Designing a nanobody against an Oscillibacter HPr protein

The target is an HPr family phosphocarrier protein from Oscillibacter. The site in question is a patch of helix surface and adjoining loops, with a mixture of hydrophobic, polar and charged side chains.

Target sequence: MNRTAVVQISEDQLDRVATGFIKAASGFSSQITITRDGHCINAKSLLGFLSLMRNHGEVELSAEGSDAGEALEALTALLENA

The binder is a 123-residue nanobody, which starts as: QVQLVETGGGLVQPGGSLRLSCTASGFTIEDYWINWVRQAPGKGLEWLSRILVLVNYIKYADSVKGRFTISRDNAKNTLYLQMNSLQPDDTAVYFCARAGPYGGGDIDGLDSWGQGTQVTVSS

Predicted structure:
Amino acid sequence: MNRTAVVQISEDQLDRVATGFIKAASGFSSQITITRDGHCINAKSLLGFLSLMRNHGEVELSAEGSDAGEALEALTALLENA
Amino acid sequence: QVQLVETGGGLVQPGGSLRLSCTASGFTIEDYWINWVRQAPGKGLEWLSRILVLVNYIKYADSVKGRFTISRDNAKNTLYLQMNSLQPDDTAVYFCARAGPYGGGDIDGLDSWGQGTQVTVSS
């Protein structure tokens, strides 16, 4: 299950947004990945998140598991409302 | 400092209801996964429910789904657990607990606990 989000996180908010995102993602049981420009990271990894999300633009979230739909809805909203 | 305080426990008859409160200090309760967990006499910990207010998501254990409901008052930094149709098997100490930043969806990831509030269901 996939969903696209547009990311626009200013440099001074990146650590706060990353911490909030990882906290939220960690509570879902689904496997969740973020893909951008052929690079794929574990959505529950802080270092992975920081490495991928420094630039603005589109990312694709993918989730697989019993709560995948709920996870994608919650996590894309966090990214787009940042 | 991070604190969680449960209140509202007590003695209730079978079929009765209670509302527990979980009040946080030292952090904003809506930004963290908060869990309700209970421990019956002589038993291990049983996970009941988790909520992340920030994303409006609640999950309940099958054993309490339909009988227990979480609600919130963000102005008071407080969550509530409404417990209906209580039976003797619901007798336990009830805790609210905060997941750590990297805590998983399981009880093992809870890093801050209240002292608990006793609920006793007895005729």
């Amino acid at each position: 299950m996939n969903r696209t989000a547009v990311v626009q996180i200013s440099e001074d908010q990146l650590d706060r947004v990353a911490t909030g995102f990882i906290k939220a993602a960690s509570g879902f049981s689904s496997q969740i990945t973020i893909t951008r420009d052929g690079h794929c990271i574990n959505a529950k990894s802080l270092l992975g998140f920081l490495s991928l999300m420094r630039n603005h633009g589109e990312v694709e979230l993918s989730a697989e598991g019993s709560d995948a739909g709920e996870a994608l809805e919650a996590l894309t909203a966090l990214l787009e409302n940042a | 400092q991070v604190q969680l305080v449960e209140t509202g426990g007590g003695l209730v008859q079978p079929g009765g209801s209670l509302r527990l409160s979980c009040t946080a200090s030292g952090f904003t309760i809506e930004d963290y996964w908060i869990n309700w967990v209970r421990q019956a006499p002589g038993k291990g910990l049983e996970w009941l429910s988790r909520i992340l207010v920030l994303v409006n998501y609640i999950k309940y254990a099958d054993s309490v789904k339909g009988r227990f409901t979480i609600s919130r008052d963000n102005a008071k930094n407080t969550l509530y657990l409404q417990m209906n149709s209580l039976q003797p098997d619901d007798t336990a100490v009830y805790f609210c607990a905060r997941a750590g930043p990297y805590g998983g969806g399981d009880i093992d990831g809870l890093d801050s606990w209240g002292q608990g509030t006793q609920v006793t269901v007895s005729s």

Residues are numbered sequentially along each chain, not by an antibody scheme. All structures and binding effects here are computed rather than measured, and may be mistaken.

At the start, all three of the nanobody's binding loops, the CDRs, meet the target. In CDR1, Tyr32 rests against target Lys23, while Trp33 lies on target Ala24, Gly27 and Phe28 and hydrogen bonds to the backbone of Lys23 and Ala24. In CDR2, Leu52 meets target Ala24, Leu54 meets Leu78, Val55 sits against Ala74 and Leu78, and Tyr57 lies along Phe28 and Glu70. In CDR3, Pro101 touches target Lys23, and Tyr102 touches Ile22 and Leu46. Each trial makes one substitution in the best binder so far, called the parent.

Q: Is the Pro101Val variant predicted to bind more strongly or more weakly than the starting design?

A: More strongly, and it becomes the parent. Valine keeps proline's contact with target Lys23 and adds a backbone hydrogen bond to target Ser26. Binder Asp31 also gains a backbone hydrogen bond to Lys23. Replacing proline frees a backbone NH and relaxes the chain, which may let CDR3 settle better against the helix.

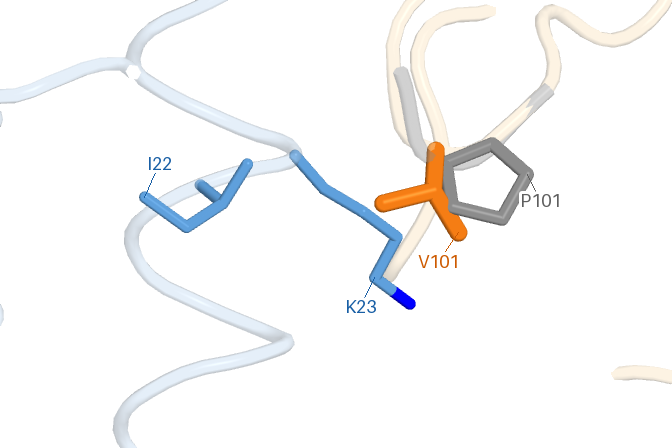
Pro101Val is shown with the old side chain in gray, the new one in orange, and target Ile22 and Lys23 in blue. These views use one predicted model apiece and draw its polar contacts as dashes; the text counts only contacts that most of the models share.

Q: Does Val55Leu do anything to predicted binding?

A: Yes, it weakens it greatly. Valine fits against target Ala74 and Leu78, whereas the leucine variant cannot be placed reliably on the target. Both side chains are hydrophobic, so the likely problem is shape: leucine reaches farther and may not have room against the helix.

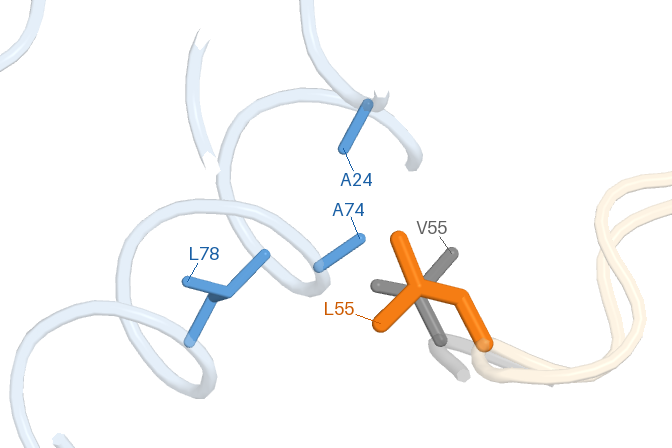
Val55Leu is shown with target Ala24, Ala74 and Leu78.

Q: Would the Tyr57Arg variant be expected to outcompete the parent for the target?

A: No, plausibly it would lose by a wide margin. Tyrosine lies against target Phe28 and Glu70, and with arginine no dependable binding arrangement emerges. A positive charge might seem suited to Glu70, but it apparently cannot make up for losing a flat ring beside Phe28.

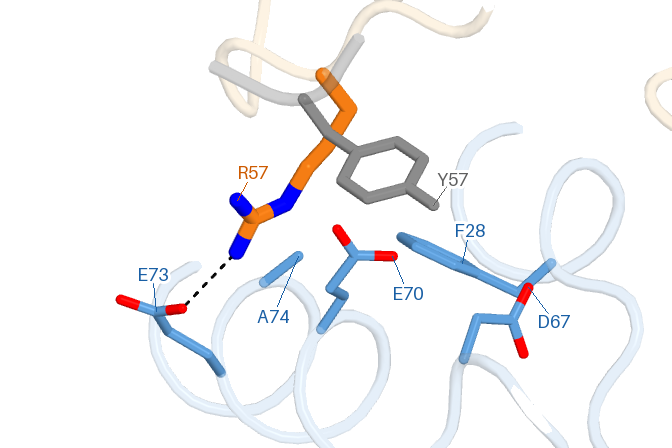
Tyr57Arg appears with target Phe28, Asp67, Glu70, Glu73 and Ala74.

Q: Does Gly103Arg give better predicted affinity than the parent has?

A: No, far poorer. This CDR3 glycine only grazes target Ser26, yet the variant's position on the target becomes uncertain. That slight contact does not explain the loss. Glycine allows backbone angles that other residues resist, and the loop may need them here.

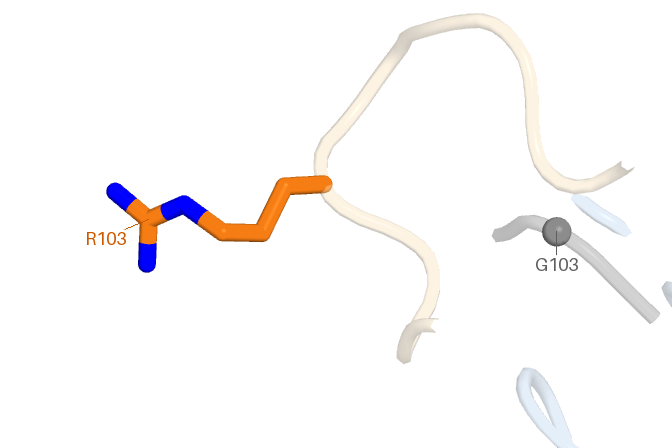
The Gly103Arg variant is laid onto the earlier design's pose, with no target residue close enough to draw.

Q: Does the Trp33Gln variant outperform the parent in modelled binding?

A: No, it underperforms badly, and no trustworthy complex is predicted. Tryptophan covers target Ala24, Gly27 and Phe28 while hydrogen bonding to the backbone of Lys23 and Ala24. Glutamine can donate hydrogen bonds too, but probably cannot replace a broad ring lying over such small helix residues.

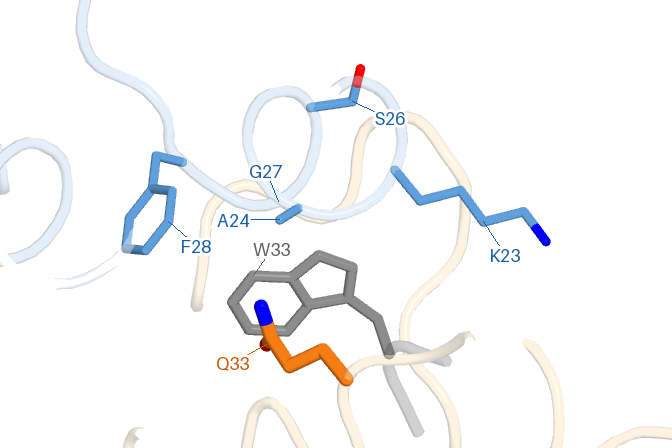
Trp33Gln is shown with target Lys23, Ala24, Ser26, Gly27 and Phe28.

Q: Which word fits the Gly104Asp variant's predicted binding, stronger or weaker?

A: Weaker. Glycine makes a backbone hydrogen bond to target Ser26, which aspartate hardly reaches. Binder Gly105 also loses its bond to the Ser26 backbone. Adding a charged side chain seems to shift this stretch of CDR3 out of hydrogen bonding position.

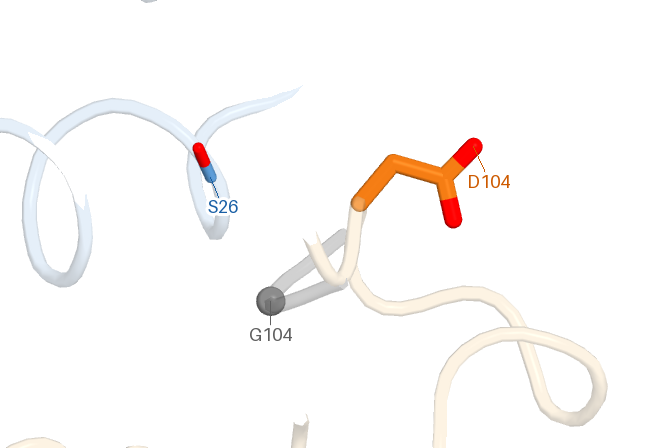
Gly104Asp is shown near target Ser26, with the old binder laid onto the new pose.

Q: Does Tyr102Ile change computed binding at all?

A: Yes, it weakens it. In this parent, tyrosine rests on target Ile22, while isoleucine gives up that contact and only brushes Ser26. The lost packing may matter, or a side chain that branches close to the backbone may sit awkwardly in this loop.

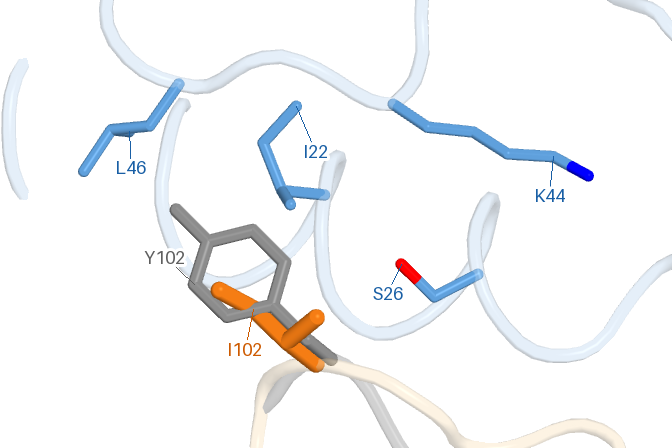
Tyr102Ile appears with target Ile22, Ser26, Lys44 and Leu46.

Q: Would the Arg50Met variant be predicted to beat the parent to the target?

A: Plausibly not; they look evenly matched, and the parent keeps arginine. At this CDR2 position, arginine scarcely meets target Gly27, whereas methionine settles against it. However, binder Gly105 loses its bond to the backbone of target Ser26, so the gain and the loss may cancel.

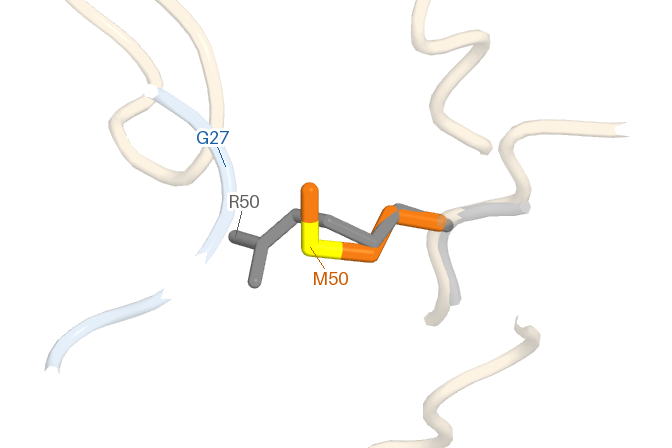
Arg50Met is shown beside target Gly27.

Q: Does Trp33Phe improve on the parent's predicted affinity?

A: No, it is far poorer, and the variant has no reliable placement. Phenylalanine is aromatic, but offers less surface for target Ala24, Gly27 and Phe28, and has no ring NH to bond to the target backbone. Taken with the glutamine result, this suggests that the position needs both the broad ring and the hydrogen bond donor.

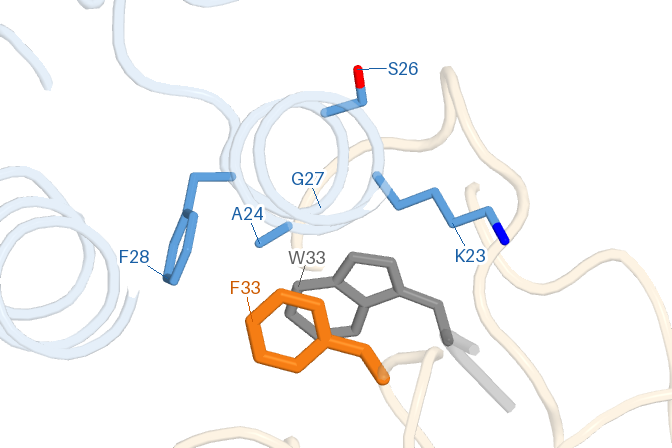
Trp33Phe is shown with target Lys23, Ala24, Ser26, Gly27 and Phe28.

Q: Is the Tyr102Arg variant expected to outperform the parent at binding?

A: No, it underperforms. Contact with target Ile22 gives way to a glancing touch on Ser26, and binder Asp31 loses its backbone hydrogen bond to target Lys23. A long, positive side chain may be poorly suited to a neighborhood that includes the target's hydrophobic Ile22 and positive Lys44.

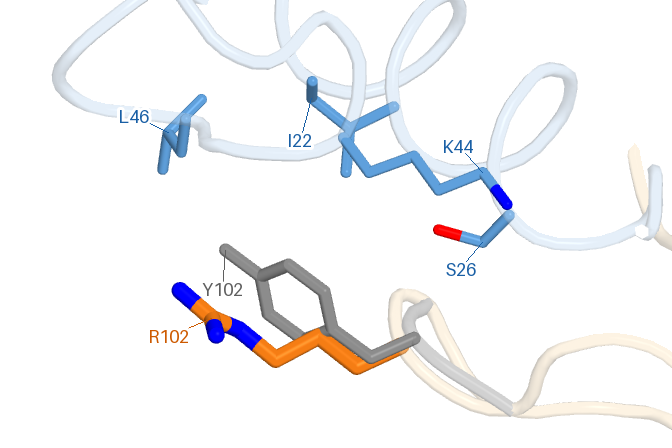
Tyr102Arg appears with target Ile22, Ser26, Lys44 and Leu46.

Q: Pick the word for the Gly105Thr variant's predicted binding: stronger or weaker?

A: Stronger, and this variant is the new parent. Glycine's backbone hydrogen bond with the backbone of target Ser26 is replaced by packing against Gly27 and Ser29. Threonine's compact, partly polar side chain seems to suit this spot where the helix runs into a loop, and the added contact may outweigh the lost bond.

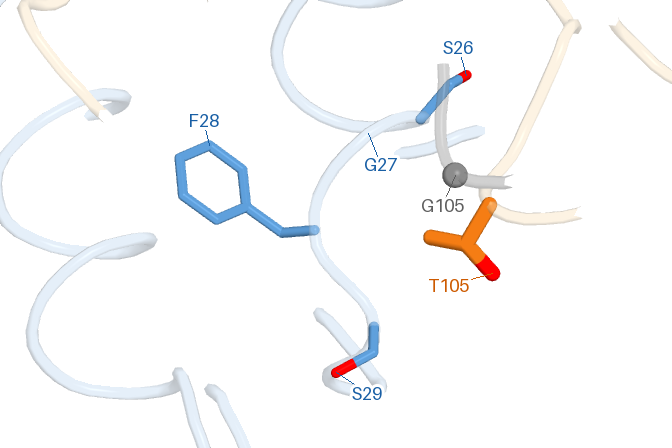
Gly105Thr is shown with target Ser26, Gly27, Phe28 and Ser29.

Q: Does Tyr102Leu have any effect on modelled binding?

A: Yes, it weakens it. In the current parent, tyrosine contacts both target Ile22 and Leu46. Leucine makes only marginal contact with Ile22, Ser26 and Lys44. Being hydrophobic is apparently not enough for a side chain to fit this patch.

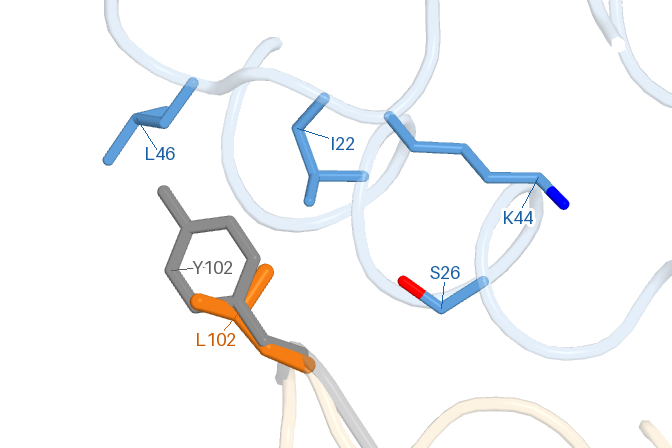
Tyr102Leu is drawn with target Ile22, Ser26, Lys44 and Leu46.

Q: Would the Tyr32Trp variant be expected to outcompete the parent?

A: Yes, plausibly it would, and it takes over as parent. Both rings lie against target Lys23, so no new partner explains the gain. The larger tryptophan may cover more of the lysine's hydrocarbon stem, or interact more favorably with its positive charge.

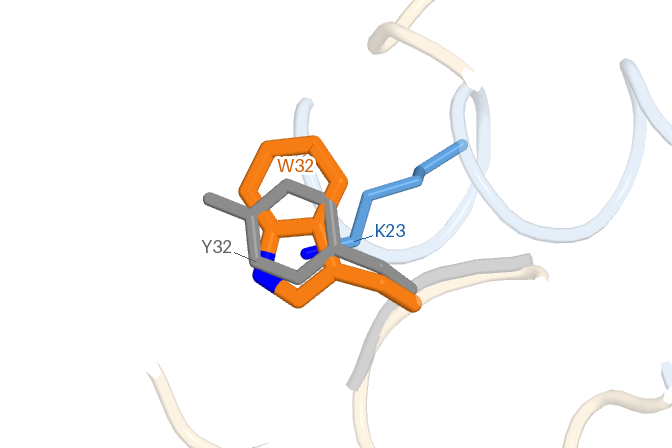
Tyr32Trp is shown beside target Lys23.

Q: Does Leu54Phe give this binder better computed affinity than the parent has?

A: No, poorer affinity. Leucine and phenylalanine both meet target Leu78, so the contacts leave the result unexplained. One possibility is that the rigid ring fits this helix surface less comfortably than the smaller aliphatic side chain does.

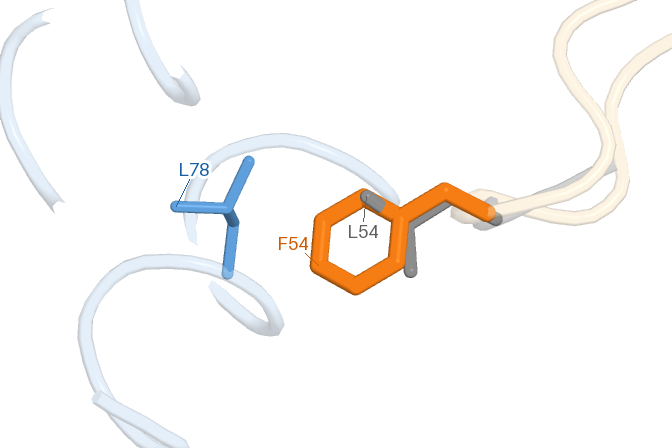
Leu54Phe appears next to target Leu78.

Q: Does the Tyr102Ala variant outperform the parent in predicted binding?

A: No, they perform alike, and the parent keeps tyrosine. Alanine gives up the contact with target Ile22 and just skims Ser26, at no evident cost. Lost packing alone is therefore a doubtful explanation for the isoleucine, arginine and leucine results. Those side chains may bring penalties of their own, although they are tested in earlier parents, which could also matter.

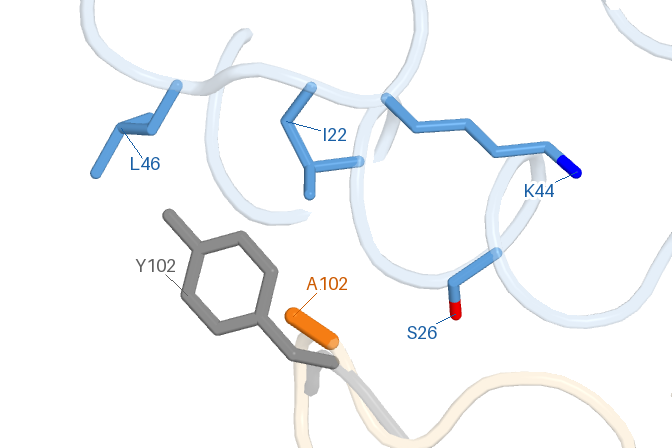
Tyr102Ala is shown with target Ile22, Ser26, Lys44 and Leu46.

Q: With Thr105 and Trp32 now in the binder, does Gly104Asp make predicted binding stronger or weaker?

A: Much weaker. Again the backbone hydrogen bond to target Ser26 dwindles to a faint contact, and this time binder Thr105 loses its packing against target Gly27. In both parents the substitution disturbs the next residue, which suggests that Gly104 helps set the loop's shape.

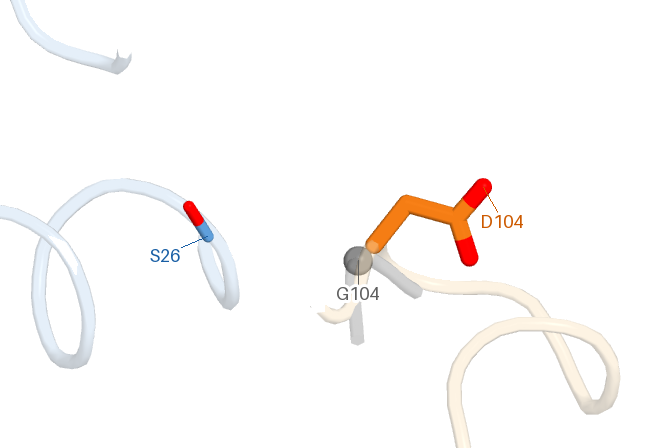
Gly104Asp is drawn near target Ser26.

Q: Does Gly103His do anything to computed binding?

A: Yes, it weakens it sharply. In this parent, binder Gly103 and Gly104 each make a backbone hydrogen bond to target Ser26. Both bonds disappear, and histidine is left only grazing that serine. As with arginine at this position, a bulky residue probably keeps the loop from taking the shape that fits the helix.

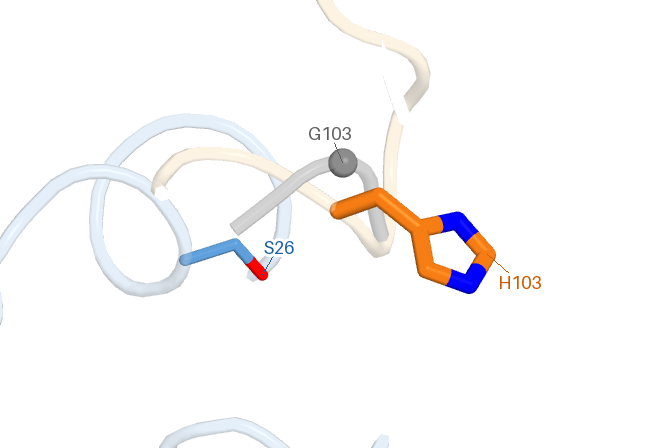
Gly103His is shown with target Ser26.

Q: Would the Tyr57Leu variant be predicted to outcompete the parent for the target?

A: No, plausibly it would lose heavily. Leucine still touches target Phe28 and Glu70, and salt bridges even appear from binder Asp31 to target Lys23 and from binder Lys59 to target Glu70. However, binder Trp33 loses its packing on target Ala24. The tyrosine ring may help seat the whole interface, and salt bridges, often worth little when exposed to water, seem not to compensate.

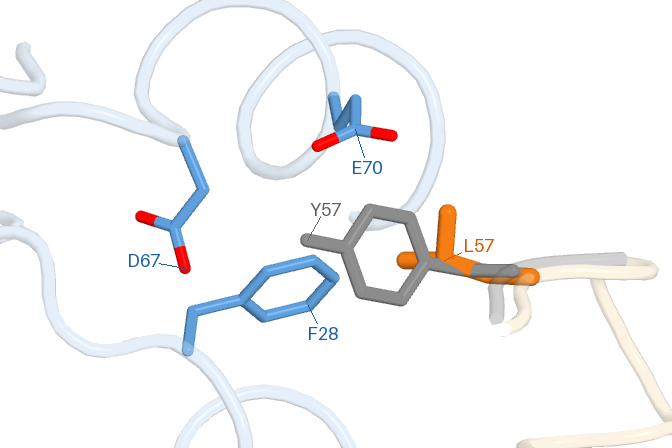
Tyr57Leu appears with target Phe28, Asp67 and Glu70.

The best design overall is Tyr32Trp/Pro101Val/Gly105Thr. It is predicted to bind far better than the starting nanobody, and its interface is modelled with confidence.

Final sequence: QVQLVETGGGLVQPGGSLRLSCTASGFTIEDWWINWVRQAPGKGLEWLSRILVLVNYIKYADSVKGRFTISRDNAKNTLYLQMNSLQPDDTAVYFCARAGVYGGTDIDGLDSWGQGTQVTVSS

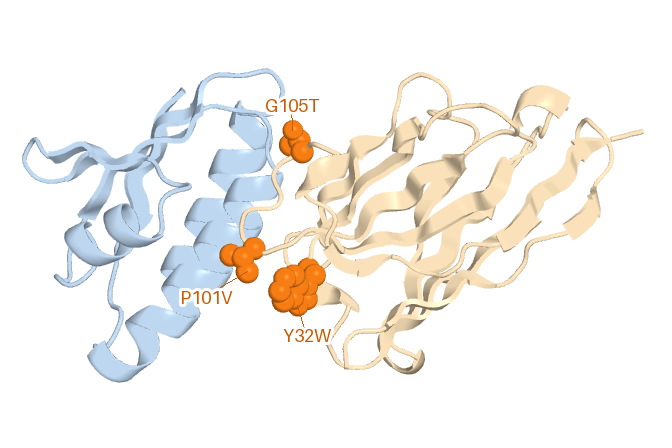
The whole final complex is shown with the target in pale blue, the binder in pale orange, and the side chains that differ from the start as orange spheres.

The predictions favor a binder that covers the target from Lys23 to Phe28 with aromatic side chains. Binder Trp33 appears central, combining a broad ring with hydrogen bonding to the target backbone, and neither glutamine nor phenylalanine replaces it. Binder Tyr57, against target Phe28 and Glu70, is strongly preferred to arginine or leucine. Beside target Lys23, tryptophan is favored over tyrosine at binder position 32, and valine over proline at 101.

Against target Ala74 and Leu78, the predictions favor the modest aliphatic side chains of binder Leu54 and Val55 over the larger ones tried. Near target Ser26, they favor glycine at binder positions 103 and 104, where the backbone makes the hydrogen bonds, followed by a small threonine at 105 to meet target Gly27 and Ser29. Binder positions 50 and 102 seem to carry less of the interface: the first accepts methionine, and the second accepts alanine, though isoleucine, leucine and arginine fare worse there. The substitutions to avoid are those that remove the rings at 33 and 57, enlarge 54 or 55, or add bulk or charge at 103 and 104.